The surface that this binder covers lies on an N-terminal domain-containing protein from Lachnospiraceae. It consists of a helix studded with acidic side chains, the loops on either side, and a neighbouring patch rich in aromatic residues. The binder is a nanobody, numbered sequentially along its chain rather than by an antibody scheme. Every structure and outcome here is computed, and none has been measured.

Target sequence: MTNTQIIISEAIANGIYTKEEVDAILESGRMIPVHTFQTWKSAGYIVRKGEHAKITTRLWKFTNKKAGEADGDADGEANNHYYLAKAFLFTADQVEKIATA

Starting nanobody: QVQLAESGGGLVQAGGSLRLSCAASGRLSSFVYTGWFRQAPGKERDFVAGISRGSGITYYADSVKGRFTITRDNYKNTLYLQMDSLKPEDTAVYYCKGLSLGRDDYTASSVWGQGTLVTVSS

The two are predicted to dock like this:
């Protein structure tokens, strides 16, 4: 499953959007507005003070760090790979645009 | 922001019909998706029917398929739910919902009506 598929599945399972609403959002050429804090921030939004993640899940993250580096079983070579990491997701109603003036 | 108001609820005998209306305070087409939900006492709010703006695809919960019909009138800015062959299990407060996307690629908001009560007597 891709991260996009994981986020959609979690949004439906957690009652954030129905499948029908997701279909309508995707039909419009948009992504569903359910993102990590960092993704929101990169888009110019901040999670409002006091808000808590609506969804906790695991998403694929990329690393070029050696597998097992901390335990010494790696051979010292960098290794590009993906791994599942805990992720906290916030909805559009929990964010506000970062002030520019 | 466009607001939604439901009407047409009431008391009806099993087997009867009602038509619910959801009037928008502005352009109904500002929503990419509009639909009906219902909440029976002590239960969560459940999906009933919906319609997408673009393709106009209609969706129905299995429990109402063949009995309920959703339609949209963009001239009158009104969403309708025709409910036929009503059953006591259809008793609920019915809510209209509109989903809007923000101008950027990232935001969305939902608008709910205040609800209209439908009671189906056995």
């Amino acid at each position: 499953m891709t991260n996009t598929q994981i986020i959609i599945s979690e949004a439906i399972a957690n009652g954030i959007y129905t499948k029908e609403e997701v279909d309508a959002i995707l039909e419009s050429g948009r992504m569903i507005p359910v993102h990590t804090f960092q993704t929101w921030k990169s888009a110019g939004y901040i999670v409002r003070k006091g808000e808590h993640a609506k969804i906790t899940t695991r998403l694929w993250k990329f690393t070029n760090k050696k597998a097992g580096e901390a335990d010494g079983d790696a051979d010292g070579e960098a290794n590009n790979h993906y791994y599942l990491a805990k992720a906290f997701l916030f909805t559009a109603d929990q964010v506000e645009k970062i002030a520019t003036a | 922001q466009v607001q939604l108001a439901e009407s047409g609820g009431g008391l009806v005998q099993a087997g009867g019909s009602l038509r619910l209306s959801c009037a928008a305070s502005g352009r109904l087409s500002s929503f990419v998706y509009t639909g009906w939900f219902r909440q029976a006492p002590g239960k969560e709010r459940d999906f009933v029917a919906g319609i997408s703006r673009g393709s106009g695809i209609t969706y129905y919960a299995d429990s109402v398929k063949g009995r309920f019909t959703i339609t949209r009138d963009n001239y009158k800015n009104t969403l309708y739910l025709q409910m036929d062959s009503l059953k006591p299990e259809d008793t609920a407060v019915y809510y209209c919902k509109g989903l809007s996307l923000g101008r950027d690629d990232y935001t969305a908001s939902s608008v709910w009506g205040q609800g209209t009560l439908v009671t189906v007597s056995s």

At the outset, the nanobody's CDR1 and CDR2 face the target helix around Glu20, Glu21, Ala24 and Glu27. CDR3 runs from that helix past Arg30 and Pro33 to Ala43 and Tyr45. Each variant is made from the running best, initially the starting design, and compared with it. Mutated residues always belong to the binder, and the residues they contact belong to the target.

The first variant pairs Gly54Ala with Ser55Ala in CDR2, where the glycine grazes Glu27 and the serine hydrogen-bonds to it. The predicted interaction is essentially unaffected, and the starting design stays. Ala54 packs against Glu27 and Ala55 bonds to it through the backbone, which may make up for the lost hydroxyl.

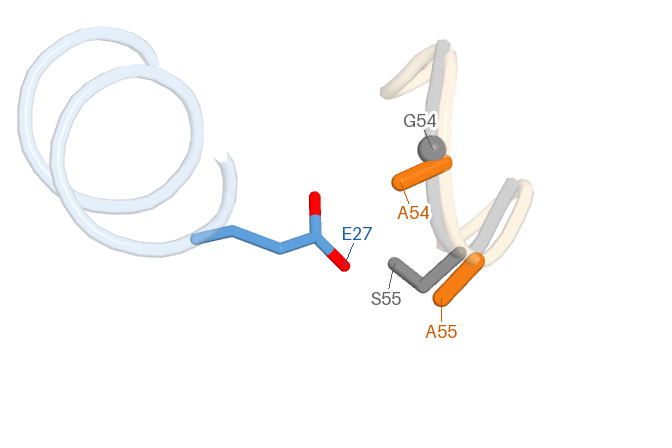
Gly54Ala and Ser55Ala beside Glu27, with old side chains in gray, new ones in orange and target residues in blue. Throughout, dashed lines are the polar contacts of just the one model drawn; the description keeps to bonds found in a majority of the models.

Ser55Gln changes the same serine, together with Leu101Ile and Asp105Gly in CDR3. Leu101 rests on Ile25 and Arg30, and the backbone of Asp105 bonds to Arg30. The predicted outcome is a large gain of affinity, and all three mutations enter the running best. Gln55 packs on Glu27 and bonds to it through the backbone, Ile101 adds Pro33 and a backbone bond to Arg30, and Gly105 makes only glancing contacts. The binder's Val32 settles against Ser28 and Arg30, while its Asp104 and Thr107 give up hydrogen bonds. CDR3 seems to reseat itself, but no one mutation can be credited.

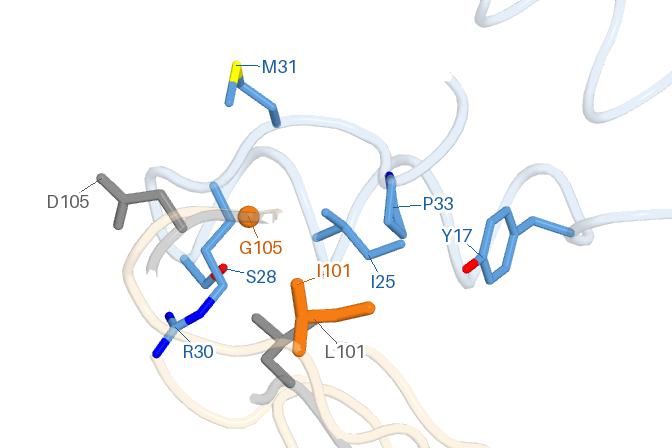
Leu101Ile and Asp105Gly, with target Ile25, Arg30, Met31 and Pro33.

Tyr106 in CDR3 now lies against Met31, His35, Trp40, Ala43 and Tyr45. If Tyr106Arg is introduced, binding is expected to weaken, so the tyrosine stays. Arginine holds only Ala43 and Tyr45. A flexible, charged chain is probably a poor substitute for a broad ring in this largely aromatic patch.

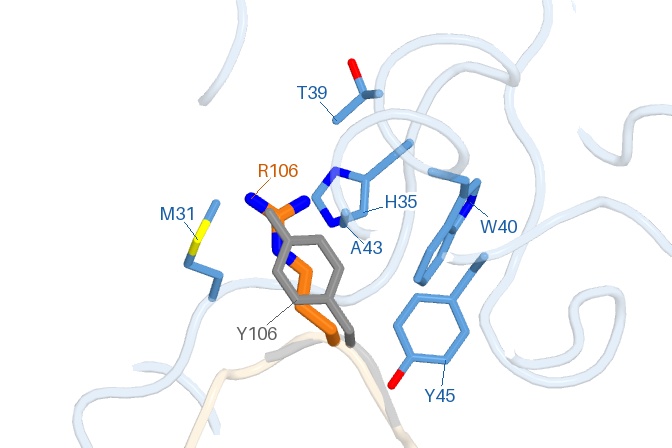
Tyr106Arg, with target Met31, His35, Trp40, Ala43 and Tyr45.

Val32Lys and Gly102Pro replace the CDR1 valine that touches Ser28 and Arg30 and a CDR3 glycine whose backbone bonds to Arg30. The modelled interaction suffers greatly, and the pair is dropped. No reliable complex emerges, so explanations are tentative: lysine would bring positive charge near Arg30, while proline restricts the backbone and lacks an amide hydrogen.

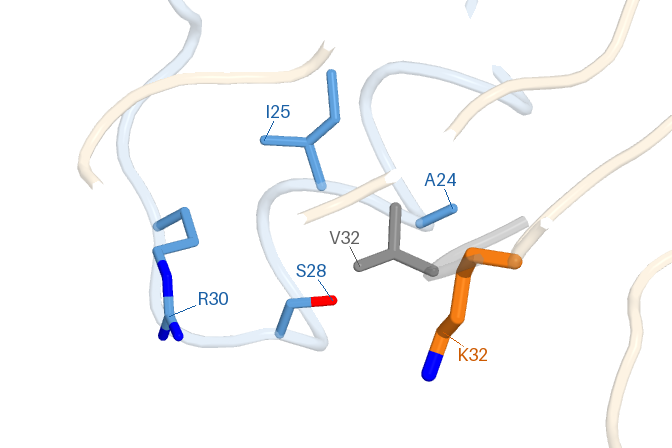
Val32Lys, with target Ala24, Ile25, Ser28 and Arg30.

Ile101Gln alters the residue that packs on Ile25, Arg30 and Pro33 and makes a backbone bond to Arg30. The prediction is a loss of affinity, and isoleucine is retained. Glutamine still touches Arg30 and finds a hydrogen bond to the backbone of Met31, but leaves Ile25 and Pro33. The new bond apparently cannot repay the lost nonpolar packing.

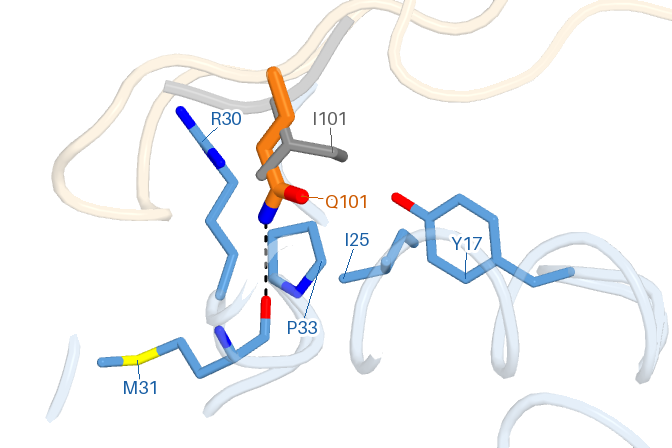
Ile101Gln, with target Ile25, Arg30, Met31 and Pro33.

In CDR2, the binder's Arg53 sits near the like-charged Arg30, and in CDR3 its Asp104 just brushes Met31. With Arg53Asp and Asp104Met, binding is expected to stay about the same, and neither is adopted. Asp53 finds no lasting partner, and Met104 remains as marginal as its predecessor. Any repulsion between the arginines seems to cost little.

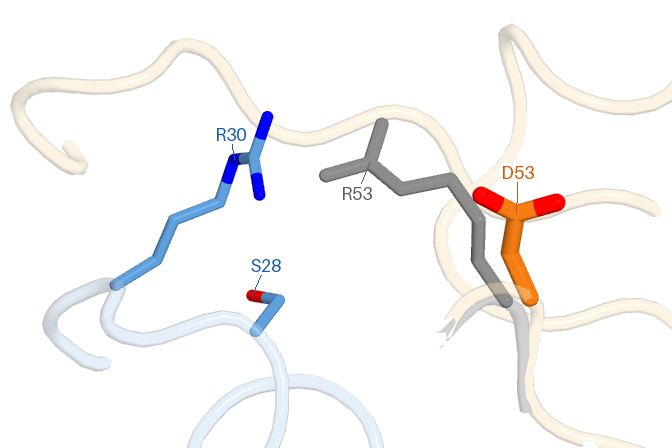
Arg53Asp, with target Ser28 and Arg30.

Tyr59Phe removes the hydroxyl from a CDR2 ring lying on Glu20 and Asp23, while Gly102Ile replaces the glycine bonded to Arg30. The computed interaction suffers badly, and the running best stands. Phe59 preserves the ring's contacts, but Ile102 loses the backbone bond and scarcely reaches Arg30. New hydrogen bonds from the binder's Asp104 and Thr107 to Tyr45 bring no rescue. Suspicion falls on position 102, although the variant does not isolate it.

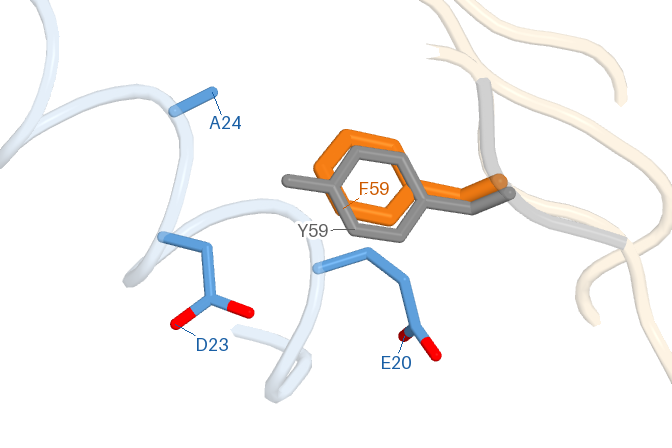
Tyr59Phe, with target Glu20, Asp23 and Ala24.

Tyr59Arg and Gly102Leu revisit the same ring on Glu20 and Asp23 and the same glycine at Arg30. A large loss of affinity is predicted, and both are set aside. The binder cannot be placed with confidence, even though arginine might seem suited to acidic neighbours. The loop may need glycine's small size or backbone freedom at 102.

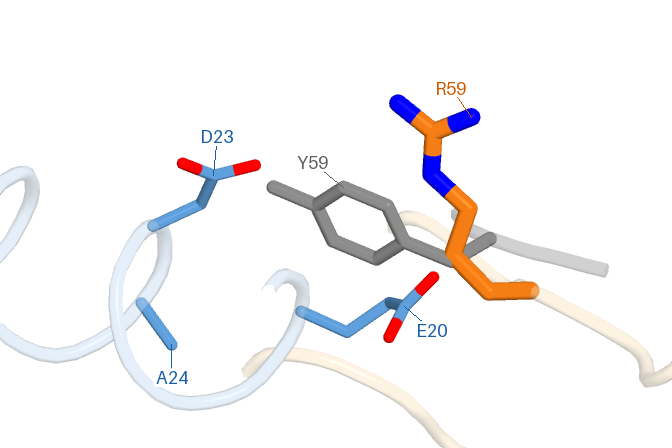
Tyr59Arg, with target Glu20, Asp23 and Ala24.

If Val32Tyr alone is introduced, enlarging the side chain that meets Ser28 and Arg30, binding is expected to weaken sharply. Valine stays. The variant has no dependable binding pose, and this time one mutation is responsible. The space probably cannot accommodate a large ring.

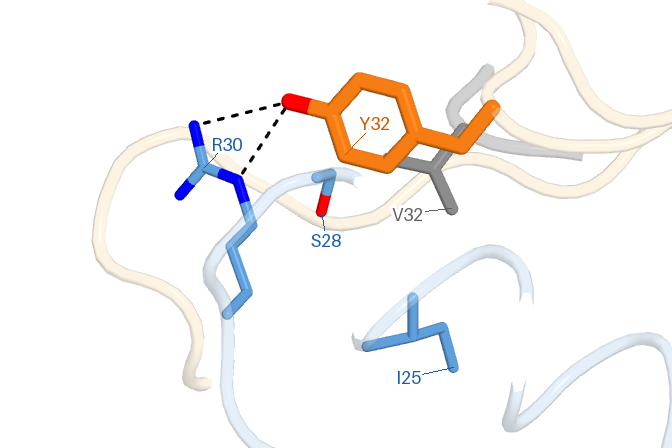
Val32Tyr, with target Ile25, Ser28 and Arg30.

Gln55Arg and Ile57Thr both face Glu27, which the glutamine engages by packing and a backbone bond and the isoleucine hardly reaches. The predicted interaction benefits, and the pair joins the running best. Arg55 forms a salt bridge with Glu27, Thr57 hydrogen-bonds to it, and the binder's Tyr59 gains a hydrogen bond to Asp23. A positive charge and a hydroxyl both complement a carboxylate, so either or both may contribute.

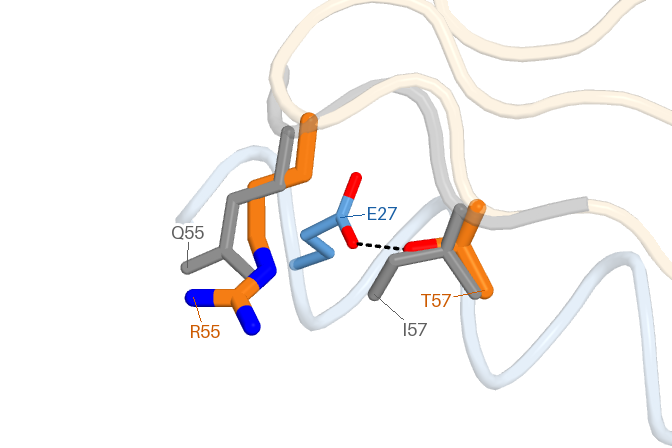
Gln55Arg and Ile57Thr, with target Glu27.

Tyr33Asn, Gly102Gln and Gly105Phe come together. Tyr33 in CDR1 covers Glu20, Glu21 and Ala24, Gly102 bonds to Arg30, and Gly105 skims Met31, Pro33 and His35. The computed outcome is a large loss of affinity, and none is kept. No credible arrangement of the complex is found. Stripping a ring from the helix and crowding CDR3 could each do harm.

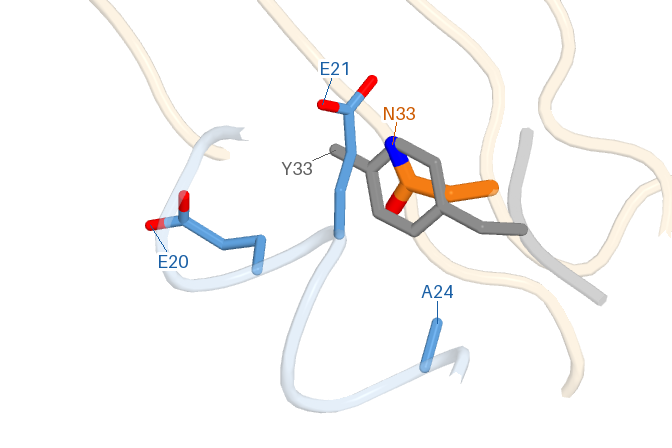
Tyr33Asn, with target Glu20, Glu21 and Ala24.

Arg55Ser, Thr58Pro and Gly105Pro change the arginine paired with Glu27, a CDR2 threonine without a stable partner, and the glycine skimming Met31, Pro33 and His35. With these introduced, binding is predicted to weaken greatly, so the running best is unchanged. The pose is again uncertain. Serine occupied position 55 in the starting complex, which suggests that one or both prolines distort the backbone.

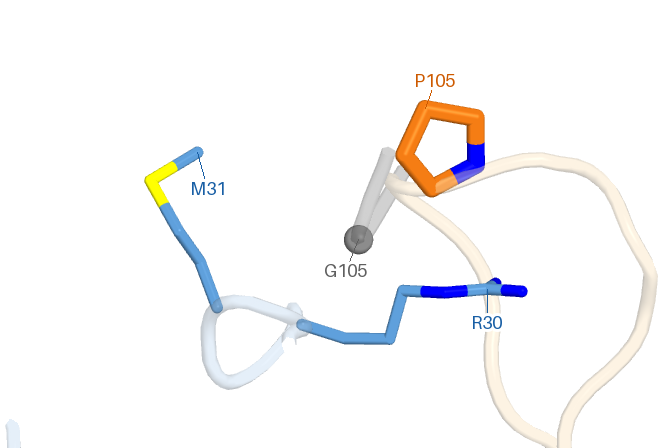
Gly105Pro, with target Arg30 and Met31.

Tyr33Phe takes only the hydroxyl from the ring covering Glu20, Glu21 and Ala24. The modelled interaction benefits, and this variant becomes the running best. Phenylalanine touches the same residues, so the contacts do not explain the gain. Possibly the hydroxyl was shielded from water without finding a partner.

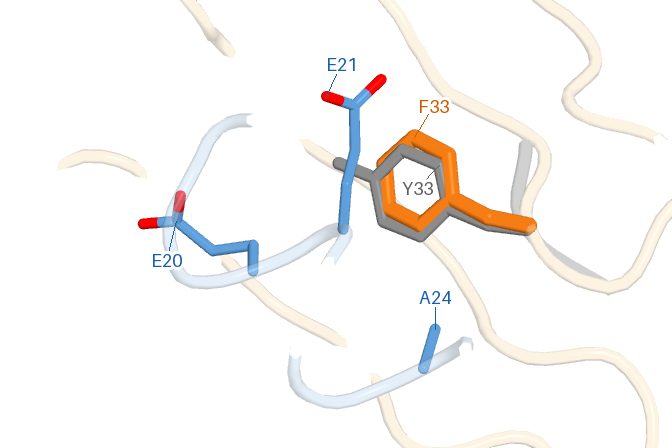
Tyr33Phe, with target Glu20, Glu21 and Ala24.

Phe33Leu then exchanges that ring on Glu20, Glu21 and Ala24 for a branched chain. The predicted result is a loss of affinity, and phenylalanine remains. Leucine no longer reaches Glu20, while the binder's Ser52 loses its packing on Ala24 and its Tyr59 loses the bond to Asp23. Nonpolar character alone seems insufficient without the breadth of a ring.

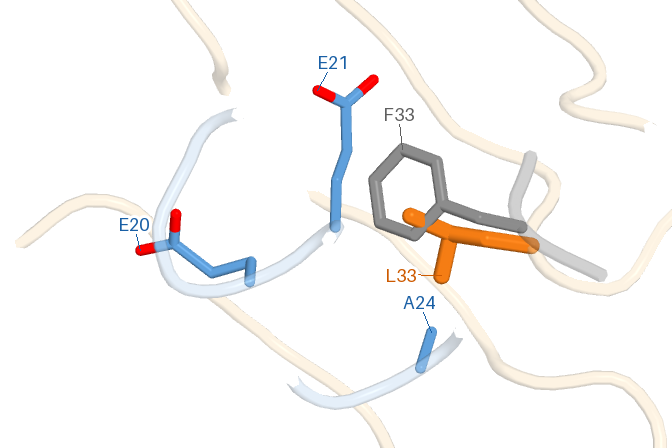
Phe33Leu, with target Glu20, Glu21 and Ala24.

Val32Leu, Phe33Asp and Arg55Asn all face the helix. In the running best, Val32 touches Ile25, Ser28 and Arg30, Phe33 covers Glu20, Glu21 and Ala24, and Arg55 now holds Glu27 by packing and a backbone bond. If all three are introduced, binding is expected to weaken markedly, and they are discarded. Leu32 loses Arg30, Asp33 puts negative charge beside Glu21, and Asn55 only grazes Glu27, which also loses its bonds to the binder's Ser52 and Thr57. Charge repulsion plausibly compounds the lost contacts.

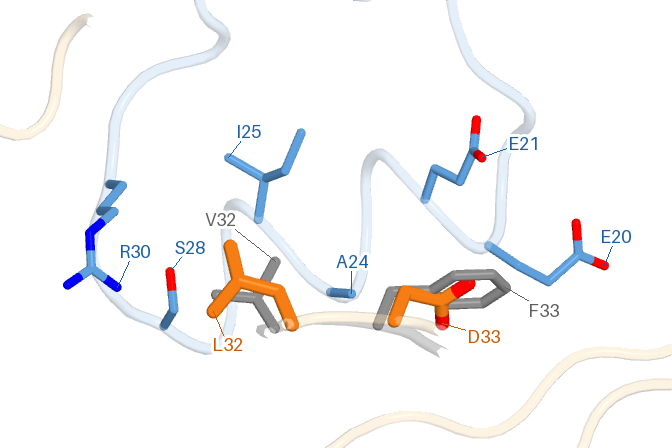
Val32Leu and Phe33Asp, with target Glu20, Glu21, Ala24, Ile25, Ser28 and Arg30.

Arg55Glu, Thr57His and Tyr59Leu replace two CDR2 partners of Glu27 and the tyrosine that lies on Glu20 and bonds to Asp23. The predicted interaction suffers, and the running best holds. Glu55 makes no sustained contact, His57 barely meets Glu27, and Leu59 keeps only Glu20. The loop probably loses its complementarity to the acidic helix, though the mutations' shares cannot be separated.

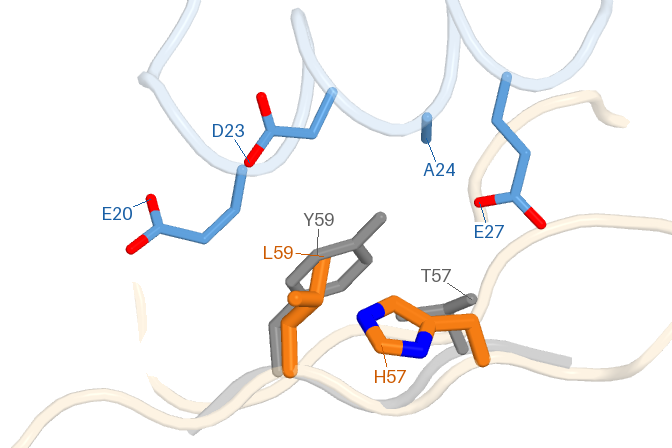
Thr57His and Tyr59Leu, with target Glu20, Asp23, Ala24 and Glu27.

Ile101Tyr puts a ring where isoleucine packs on Ile25, Arg30 and Pro33 and bonds to Arg30 through its backbone. The prediction is no appreciable change in affinity, so isoleucine is kept. Tyrosine preserves that packing and bonds to the backbone of Met31 instead, while the binder's Tyr106 loses His35 and Trp40. Glutamine also bonded to Met31 but fared worse, which points to nonpolar coverage as the requirement here.

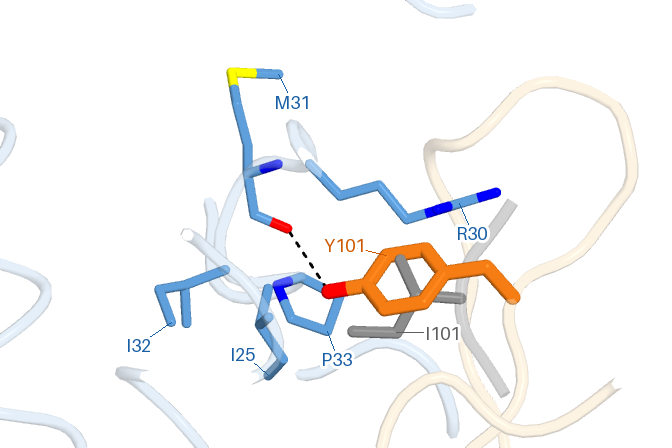
Ile101Tyr, with target Ile25, Arg30, Met31 and Pro33.

The best design overall carries Tyr33Phe, Ser55Arg, Ile57Thr, Leu101Ile and Asp105Gly. It is predicted to bind far better than the starting nanobody, with a confidently modelled interface.

Final nanobody: QVQLAESGGGLVQAGGSLRLSCAASGRLSSFVFTGWFRQAPGKERDFVAGISRGRGTTYYADSVKGRFTITRDNYKNTLYLQMDSLKPEDTAVYYCKGLSIGRDGYTASSVWGQGTLVTVSS

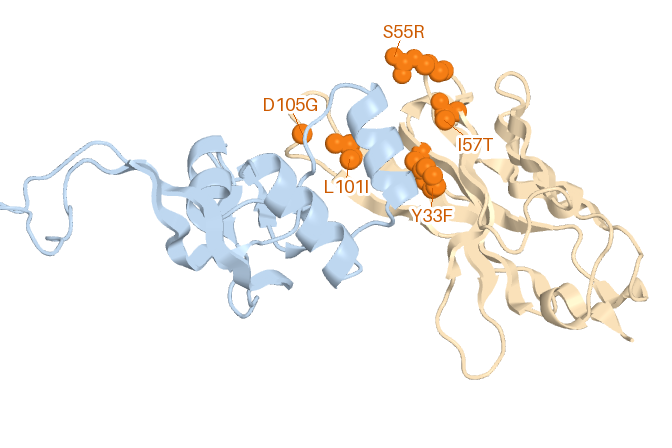
The whole final complex, with the target in pale blue, the binder in pale orange and side chains that differ from the start as orange spheres.

Along the target's acidic helix, the predictions favor an aromatic ring at binder position 33, phenylalanine ahead of tyrosine or leucine, with compact valine beside it at 32. They also favor hydrogen-bond donors and positive charge facing the carboxylates, as with Arg55 and Thr57 at Glu27 and Tyr59 at Asp23. The binder's Lys97, salt-bridged to Glu21, and its nonpolar Phe37, Phe47 and Leu99 also line the interface but are untested.

Beyond the helix, the predictions favor a side chain at 101 that covers target Ile25 and Pro33, such as isoleucine or tyrosine, and tyrosine at 106 against the aromatic patch. Glycine is the safest choice at 102 and 105, although neither position is changed in isolation. The changes to avoid are a bulky ring at 32, glutamine at 101, arginine at 106 and, on the less direct evidence of combined mutations, acidic residues facing the helix and prolines in or beside the contact loops.